Client: The target is the GmrSD restriction endonucleases C-terminal domain-containing protein from Thermococcus celericrescens, with this sequence: MRGRNVNVLKRSGRQYLFILYLLMAQNGADDWAGHPITRVPYKDLARHHIFPKEFLNQNLVIDDPTDKEIAINNLGNITLIDKHMNSEIGDLPLHNEDAQRYSGEDRGYISKIGLSESTLEKHFIPLDPDLWKLENYEEFLRERMELIYSALKRTYPRITG

The starting design is a 63-residue minibinder: SEEEEKISKIQKLLAKKGKSVEEVIAEDLGKEYTFEQIINLSDEEFDKLLDELEKYADKVLNQ

Folding the sequences together gives this model.
Amino acid sequence: MRGRNVNVLKRSGRQYLFILYLLMAQNGADDWAGHPITRVPYKDLARHHIFPKEFLNQNLVIDDPTDKEIAINNLGNITLIDKHMNSEIGDLPLHNEDAQRYSGEDRGYISKIGLSESTLEKHFIPLDPDLWKLENYEEFLRERMELIYSALKRTYPRITG
Amino acid sequence: SEEEEKISKIQKLLAKKGKSVEEVIAEDLGKEYTFEQIINLSDEEFDKLLDELEKYADKVLNQ
Repeated sequence: MRGRNVNVLKRSGRQYLFILYLLMAQNGADDWAGHPITRVPYKDLARHHIFPKEFLNQNLVIDDPTDKEIAINNLGNITLIDKHMNSEIGDLPLHNEDAQRYSGEDRGYISKIGLSESTLEKHFIPLDPDLWKLENYEEFLRERMELIYSALKRTYPRITG
Repeated sequence: SEEEEKISKIQKLLAKKGKSVEEVIAEDLGKEYTFEQIINLSDEEFDKLLDELEKYADKVLNQ
């Protein structure tokens, strides 16, 4: 909730990525190349834009360039994966419809590389395919941040002194 | 980088202890940081936290 407009590039983004990494590692996330993220040197994990950065630069309608950069680099749009996989995805959208409309490709990357619901869930990616569409980008961010925050509250209960 | 190596080592510590980072900080390091406090730390304060966690991880993981 508090993190729905968090720009990981502008504020203590290191701290946000640190928390996300810890939650994903505890959740058993892999790097989409078959390796648990705890077994990949952290420097070799790419900060993957779930809705690819250039796809959003070209197609997300936000007039103020600063506001657009904040929306694109929101924590809700960032995960950690193998850097070669990140490069292979490139600018291909996650949903089939957007891949067809904007990229001329038959399938979006979730379908093309065969990401399972379990894989997506471990990265806190909402499983509703409608949320993978550009038109629902703000709702996607909101829902993903809720999944991350809920996992934090559930997995690491606060200890009060 | 060094920070990235520290982060991976800290995750191994948390897995071995079966604890959240907040629990390790409070129970084993004697400090209290909420989730929001960690996010709002200065760069220097965050570097110090990572160093403390890494030093503790070295102690625990090398047993």

Where do they meet?

Consultant: The site is mostly helical. The target offers a hydrophobic patch of F18, I19, Y21 and L22, with R14 and Q15 nearby, a stretch from I37 to K43, and a region around L152 and Y156. The binder reaches these with its four helices and their connecting loops. All structures and binding outcomes here are computational estimates, and none has been measured.

Client: What does F46L do in the binder's fourth helix?

Consultant: Predicted affinity decreases. F46 rests against the target's R14, Q15 and F18, whereas the leucine candidate cannot be placed reliably. Leucine is hydrophobic too, so the size or flatness of the ring may matter. The starting design remains the current lead.

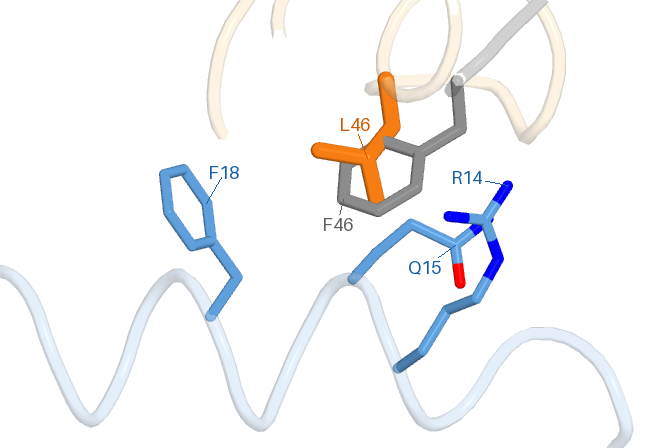
F46L beside the target's R14, Q15 and F18, with the old side chain gray, the new one orange and target residues blue. Dashes in these pictures mark polar contacts in a single prediction; the text goes by what most predictions agree on, which may be fewer bonds.

Client: How about E3K, in the first helix?

Consultant: It is strongly disfavored by the calculation. E3 forms a salt bridge with the target's R14. The lysine candidate has no dependable pose, but replacing an attraction with two neighboring positive charges is a plausible cause.

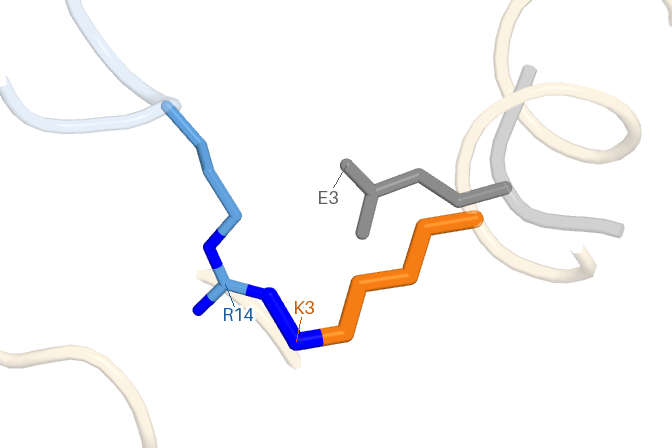
E3K and the target's R14.

Client: And E32S, in a binder loop?

Consultant: That is predicted to be neutral. Neither side chain touches the target consistently. The pose shifts, and the binder's Q11 and L50 lose contact with the target's T38 and F18 respectively, apparently at little net cost. The current lead keeps E32.

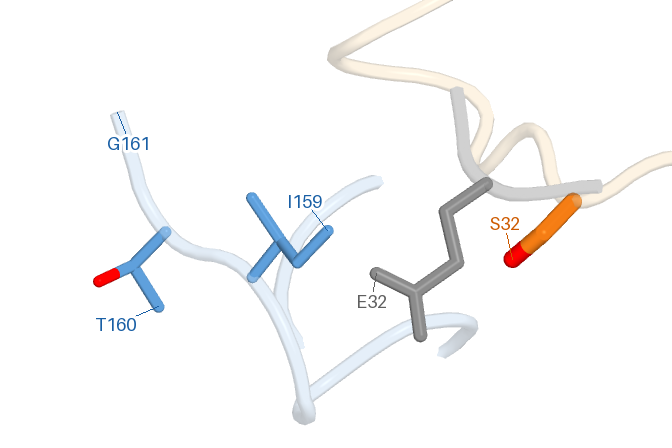
E32S with the target's I159, T160 and G161.

Client: What happens with S20T, just before the second helix?

Consultant: Predicted affinity is essentially unchanged. Serine lies against the target's Y156, while threonine only grazes its Q26. Either small hydroxyl side chain seems acceptable here, and S20 stays.

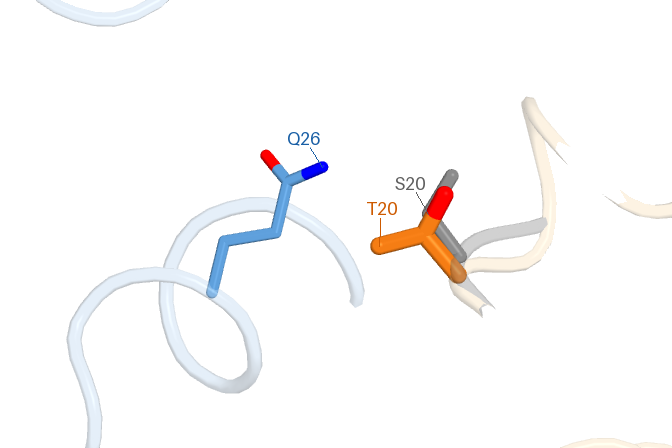
S20T near the target's Q26, with the old binder superimposed on the new pose.

Client: What if position 46 takes glutamine, F46Q?

Consultant: The modelled interaction gets much weaker. No trustworthy arrangement replaces the ring's packing against the target's R14, Q15 and F18. Leucine keeps the hydrophobic character and glutamine gives up even that, which suggests that this spot prefers a large nonpolar surface.

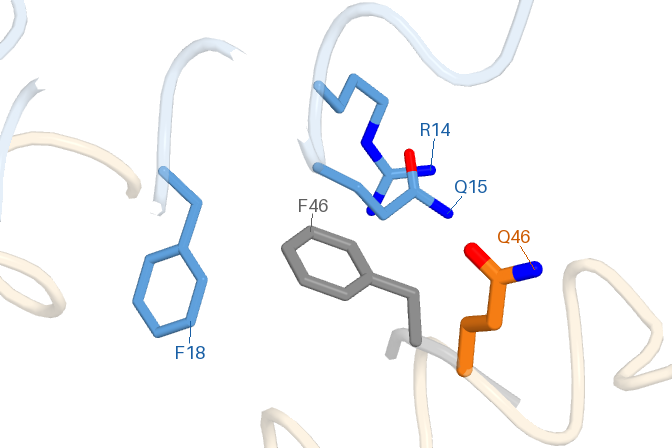
F46Q overlaid on the earlier design's pose, with the target's R14, Q15 and F18.

Client: How does Q11K fare in the first helix?

Consultant: Predicted affinity increases greatly. Glutamine packs against the target's Y21, L22, A25 and T38. Lysine still lies along Y21 and T38, and adds hydrogen bonds to Y21 and to the backbone of I37, T38 and V40. Backbone carbonyl oxygens suit a positively charged amino group, and lysine's long stem probably delivers it to them.

Elsewhere, the binder's S8 now contacts the target's P41, and its D43 hydrogen-bonds to the target's Q15. This candidate becomes the current lead.

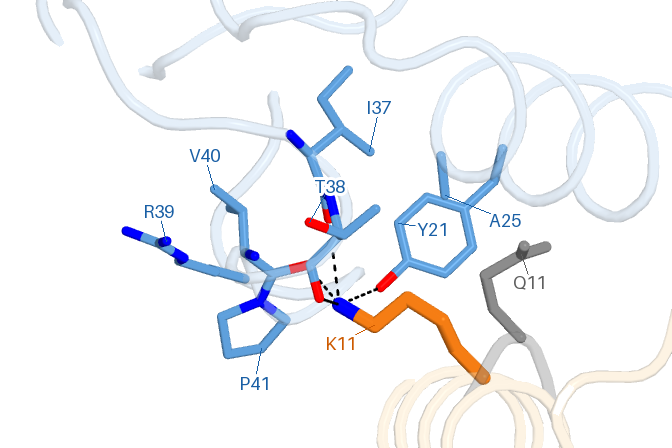
Q11K among the target's Y21, A25 and residues I37 through P41.

Client: With K11 in place, what about F35L in the third helix?

Consultant: It is predicted to be beneficial. Leucine touches the same target residues as phenylalanine: I19, L152 and Y156. The binder's I39 also gains contact with L152, so the smaller side chain may let this helix settle more snugly. The current lead now carries Q11K and F35L.

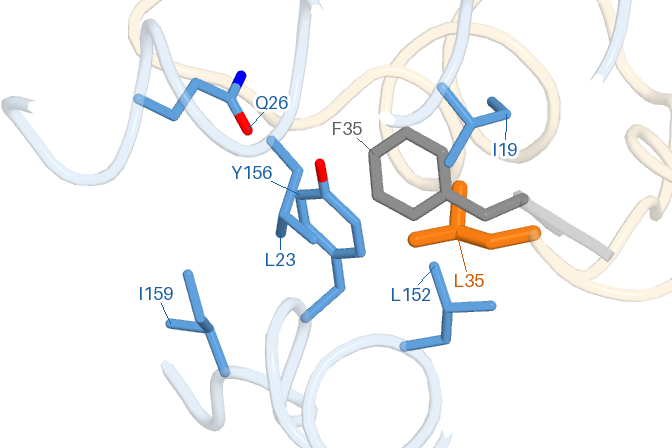
F35L surrounded by the target's I19, L23, Q26, L152, Y156 and I159.

Client: What is the effect of I7V, in the first helix?

Consultant: Predicted affinity is far lower. Both residues sit against the target's F18, Y21 and Y42, so the contact partners alone do not explain it. Valine is one carbon smaller and may fill the space among those rings less well. I7 is retained.

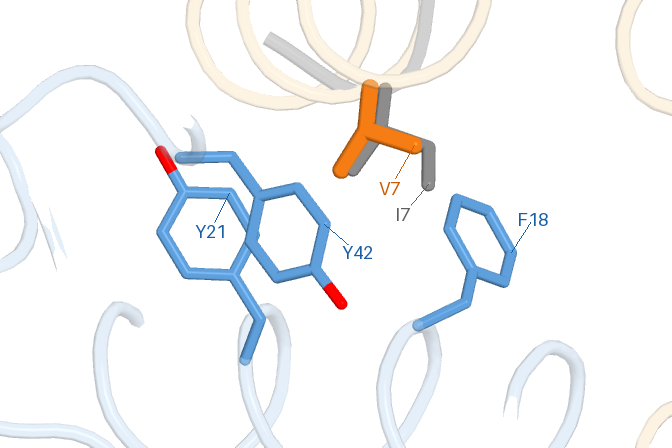
I7V against the target's F18, Y21 and Y42.

Client: And L49F, in the fourth helix?

Consultant: The calculation disfavors it. Leucine has no consistent target contact, while phenylalanine reaches the target's F18 and the pose moves. The binder's E3 gains packing with R14, E4 a salt bridge to R47, and S8 a hydrogen bond to the K43 backbone.

However, the binder's I7, I10 and K11 lose their packing with the target's Y21, F18 and L22, respectively. I infer that the first helix's fit on the hydrophobic patch is worth more than those additions.

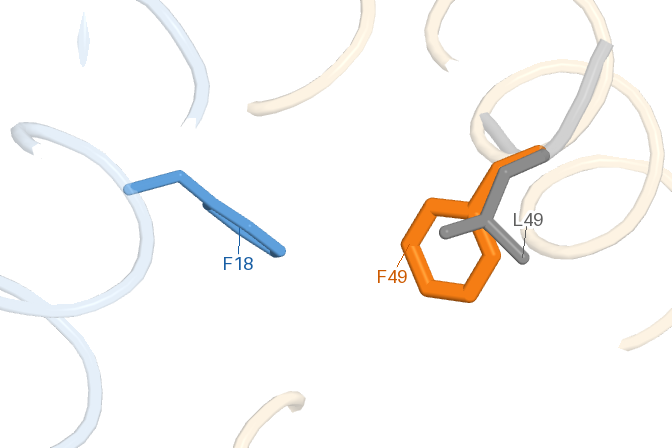
L49F and the target's F18.

Client: Further along that helix, what does L53Q do?

Consultant: It is predicted to be highly deleterious. L53 only brushes the target's F18, and the glutamine candidate's placement is uncertain. So marginal a contact hardly explains the result. Leucine may instead support the binder's own helix packing.

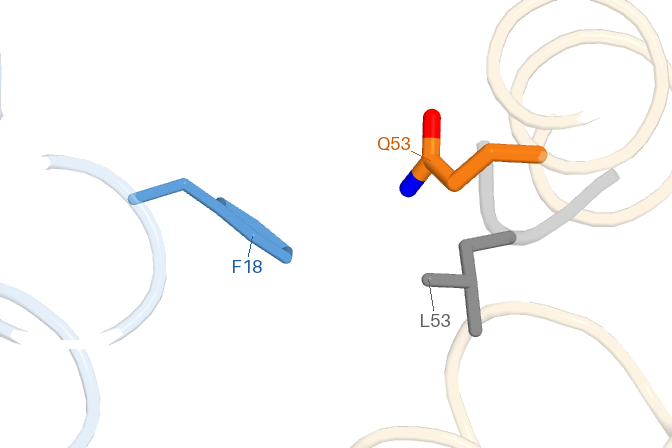
L53Q superimposed on the earlier design's pose, near the target's F18.

Client: What about E36N, in the third helix?

Consultant: Predicted affinity decreases sharply. Glutamate packs against the target's Y149, whereas asparagine makes no lasting contact. The short polar side chain may offer too little packing surface, and asparagine is also a poor helix former.

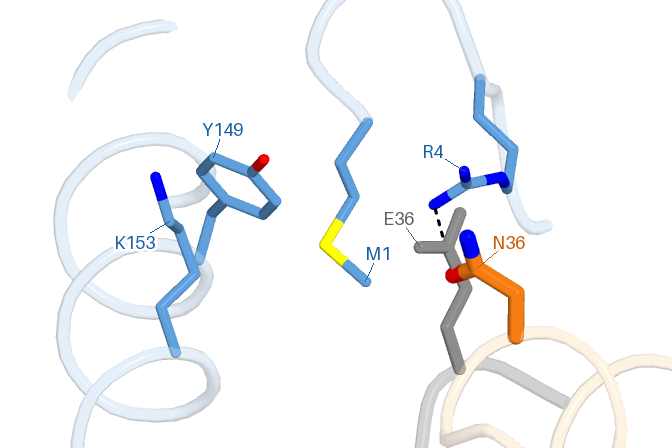
E36N with the target's M1, R4, Y149 and K153.

Client: How does E23V do in the second helix?

Consultant: The modelled interaction gets weaker. Glutamate skims the target's P157 and I159, and valine skims only P157. The binder's I39 also loses contact with the target's L152. With so little direct contact, the effect may be indirect, perhaps because valine's branched side chain suits a helix less well.

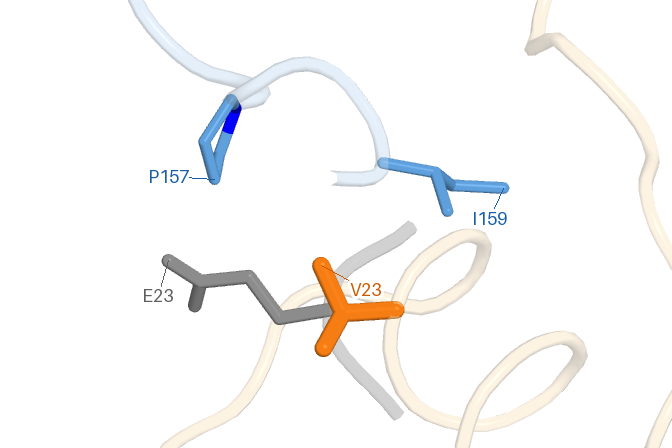
E23V near the target's P157 and I159.

Client: Suppose position 36 takes isoleucine, E36I?

Consultant: The calculation shows no real preference. Isoleucine trades glutamate's contact with the target's Y149 for packing against L152 and K153. The negative charge therefore seems dispensable. Considering asparagine as well, what appears to count is touching this target helix somewhere. The current lead keeps E36.

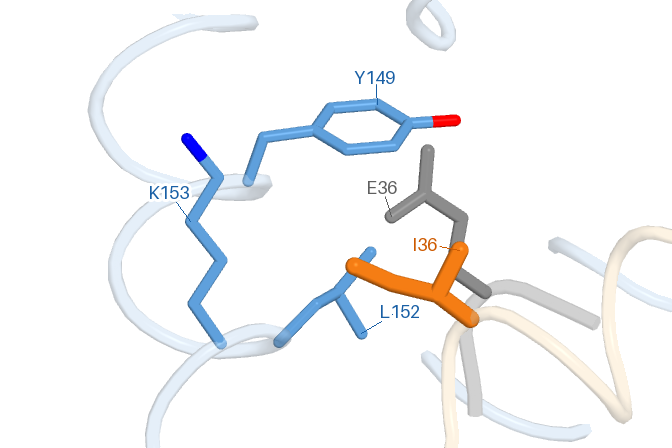
E36I beside the target's Y149, L152 and K153.

Client: What about E3D in the first helix?

Consultant: Predicted affinity is much lower. Aspartate still forms the salt bridge with the target's R14, but the binder's I10 loses contact with the target's F18, and its K11 and L14 both lose L22. The shorter acid may hold the bridge only by pulling the helix out of place. Taken with E3K, this suggests that both charge and length matter.

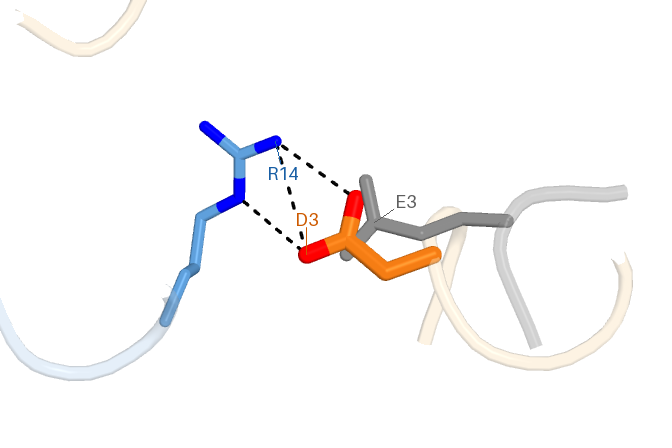
E3D and the target's R14.

Client: And E22A, in the binder's second helix?

Consultant: It is heavily disfavored by the calculation. Alanine touches the target's Y156 just as glutamate does, and the binder's V21 even gains contact with the target's F18. These contacts leave the outcome unexplained.

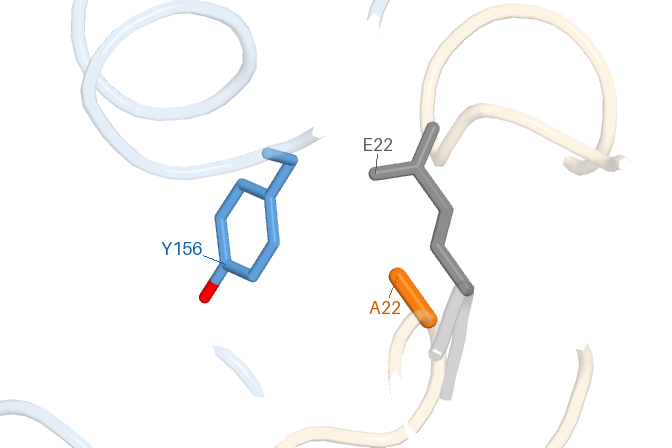
E22A next to the target's Y156.

Client: What does E22M do at the same position?

Consultant: Again, the modelled interaction gets far weaker. Glutamate lies against the target's Y156, while the methionine candidate yields no reliable complex. Since a short and a long nonpolar replacement both lose ground, the carboxylate itself may matter, though no specific polar partner is evident. E22 stays.

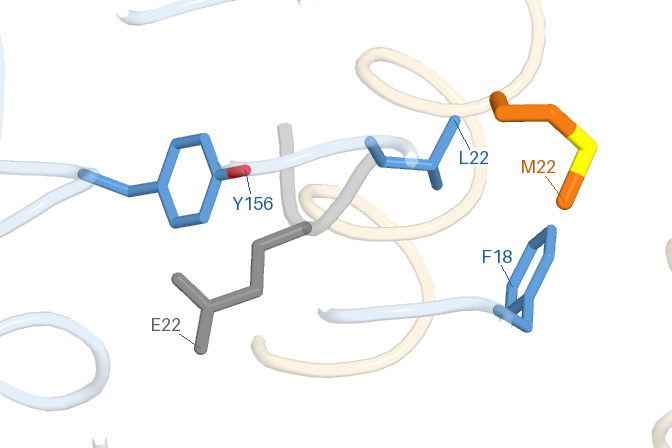
E22M overlaid on the earlier design's pose, with the target's F18, L22 and Y156.

Client: How does K11L fare in the first helix?

Consultant: Predicted affinity decreases. Leucine packs against the target's Y21 and Y42, but cannot make lysine's hydrogen bonds to Y21 and the backbone of I37, T38 and V40. The binder's E3 and D43 gain contacts with the target's R14, while its I7, I10 and L14 lose Y21, F18 and L22, respectively. Lysine is favored over both glutamine and leucine, probably because it combines packing with a well-placed charged tip.

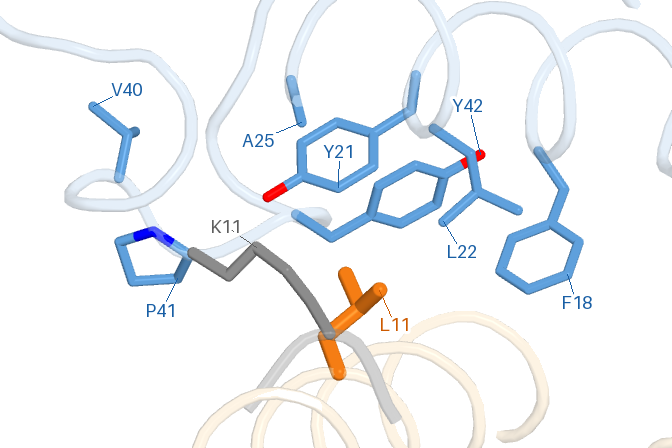
K11L among the target's F18, Y21, L22, A25, V40, P41 and Y42.

Client: Which design comes out best overall?

Consultant: It is the one carrying Q11K and F35L, with a confidently modelled interface and much higher predicted affinity than the start. Its sequence is: SEEEEKISKIKKLLAKKGKSVEEVIAEDLGKEYTLEQIINLSDEEFDKLLDELEKYADKVLNQ

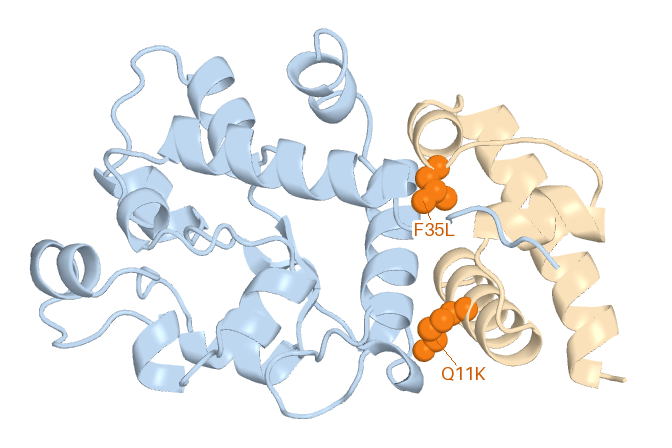
The whole final complex, with the target pale blue, the binder pale orange and the Q11K and F35L side chains as orange spheres.

Client: So what does this target want from a binder?

Consultant: The predictions favor closely fitted hydrophobic side chains with a few precise polar anchors. On the binder, that means isoleucine at 7 among the target's F18, Y21 and Y42, phenylalanine at 46 against R14, Q15 and F18, and leucine at 35 against I19, L152 and Y156. The binder's I10, L14, V21, I38, I39 and L50 complete the nonpolar face.

For anchors, they favor lysine at 11, reaching the target's backbone at I37, T38 and V40, and glutamate at 3, pairing with the target's R14 alongside the binder's D43 and D47. They also favor keeping the binder's E22, E23 and L53, for less certain reasons. Positions 20 and 32 tolerate the small polar substitutions tried, and 36 accepts glutamate or isoleucine.

They disfavor shortening side chains at 3, 7 or 36, reversing the charge at 3, removing the ring at 46, and adding bulk at 49. A new contact appears to be a poor trade when it loosens the first helix from the target's F18, Y21 and L22.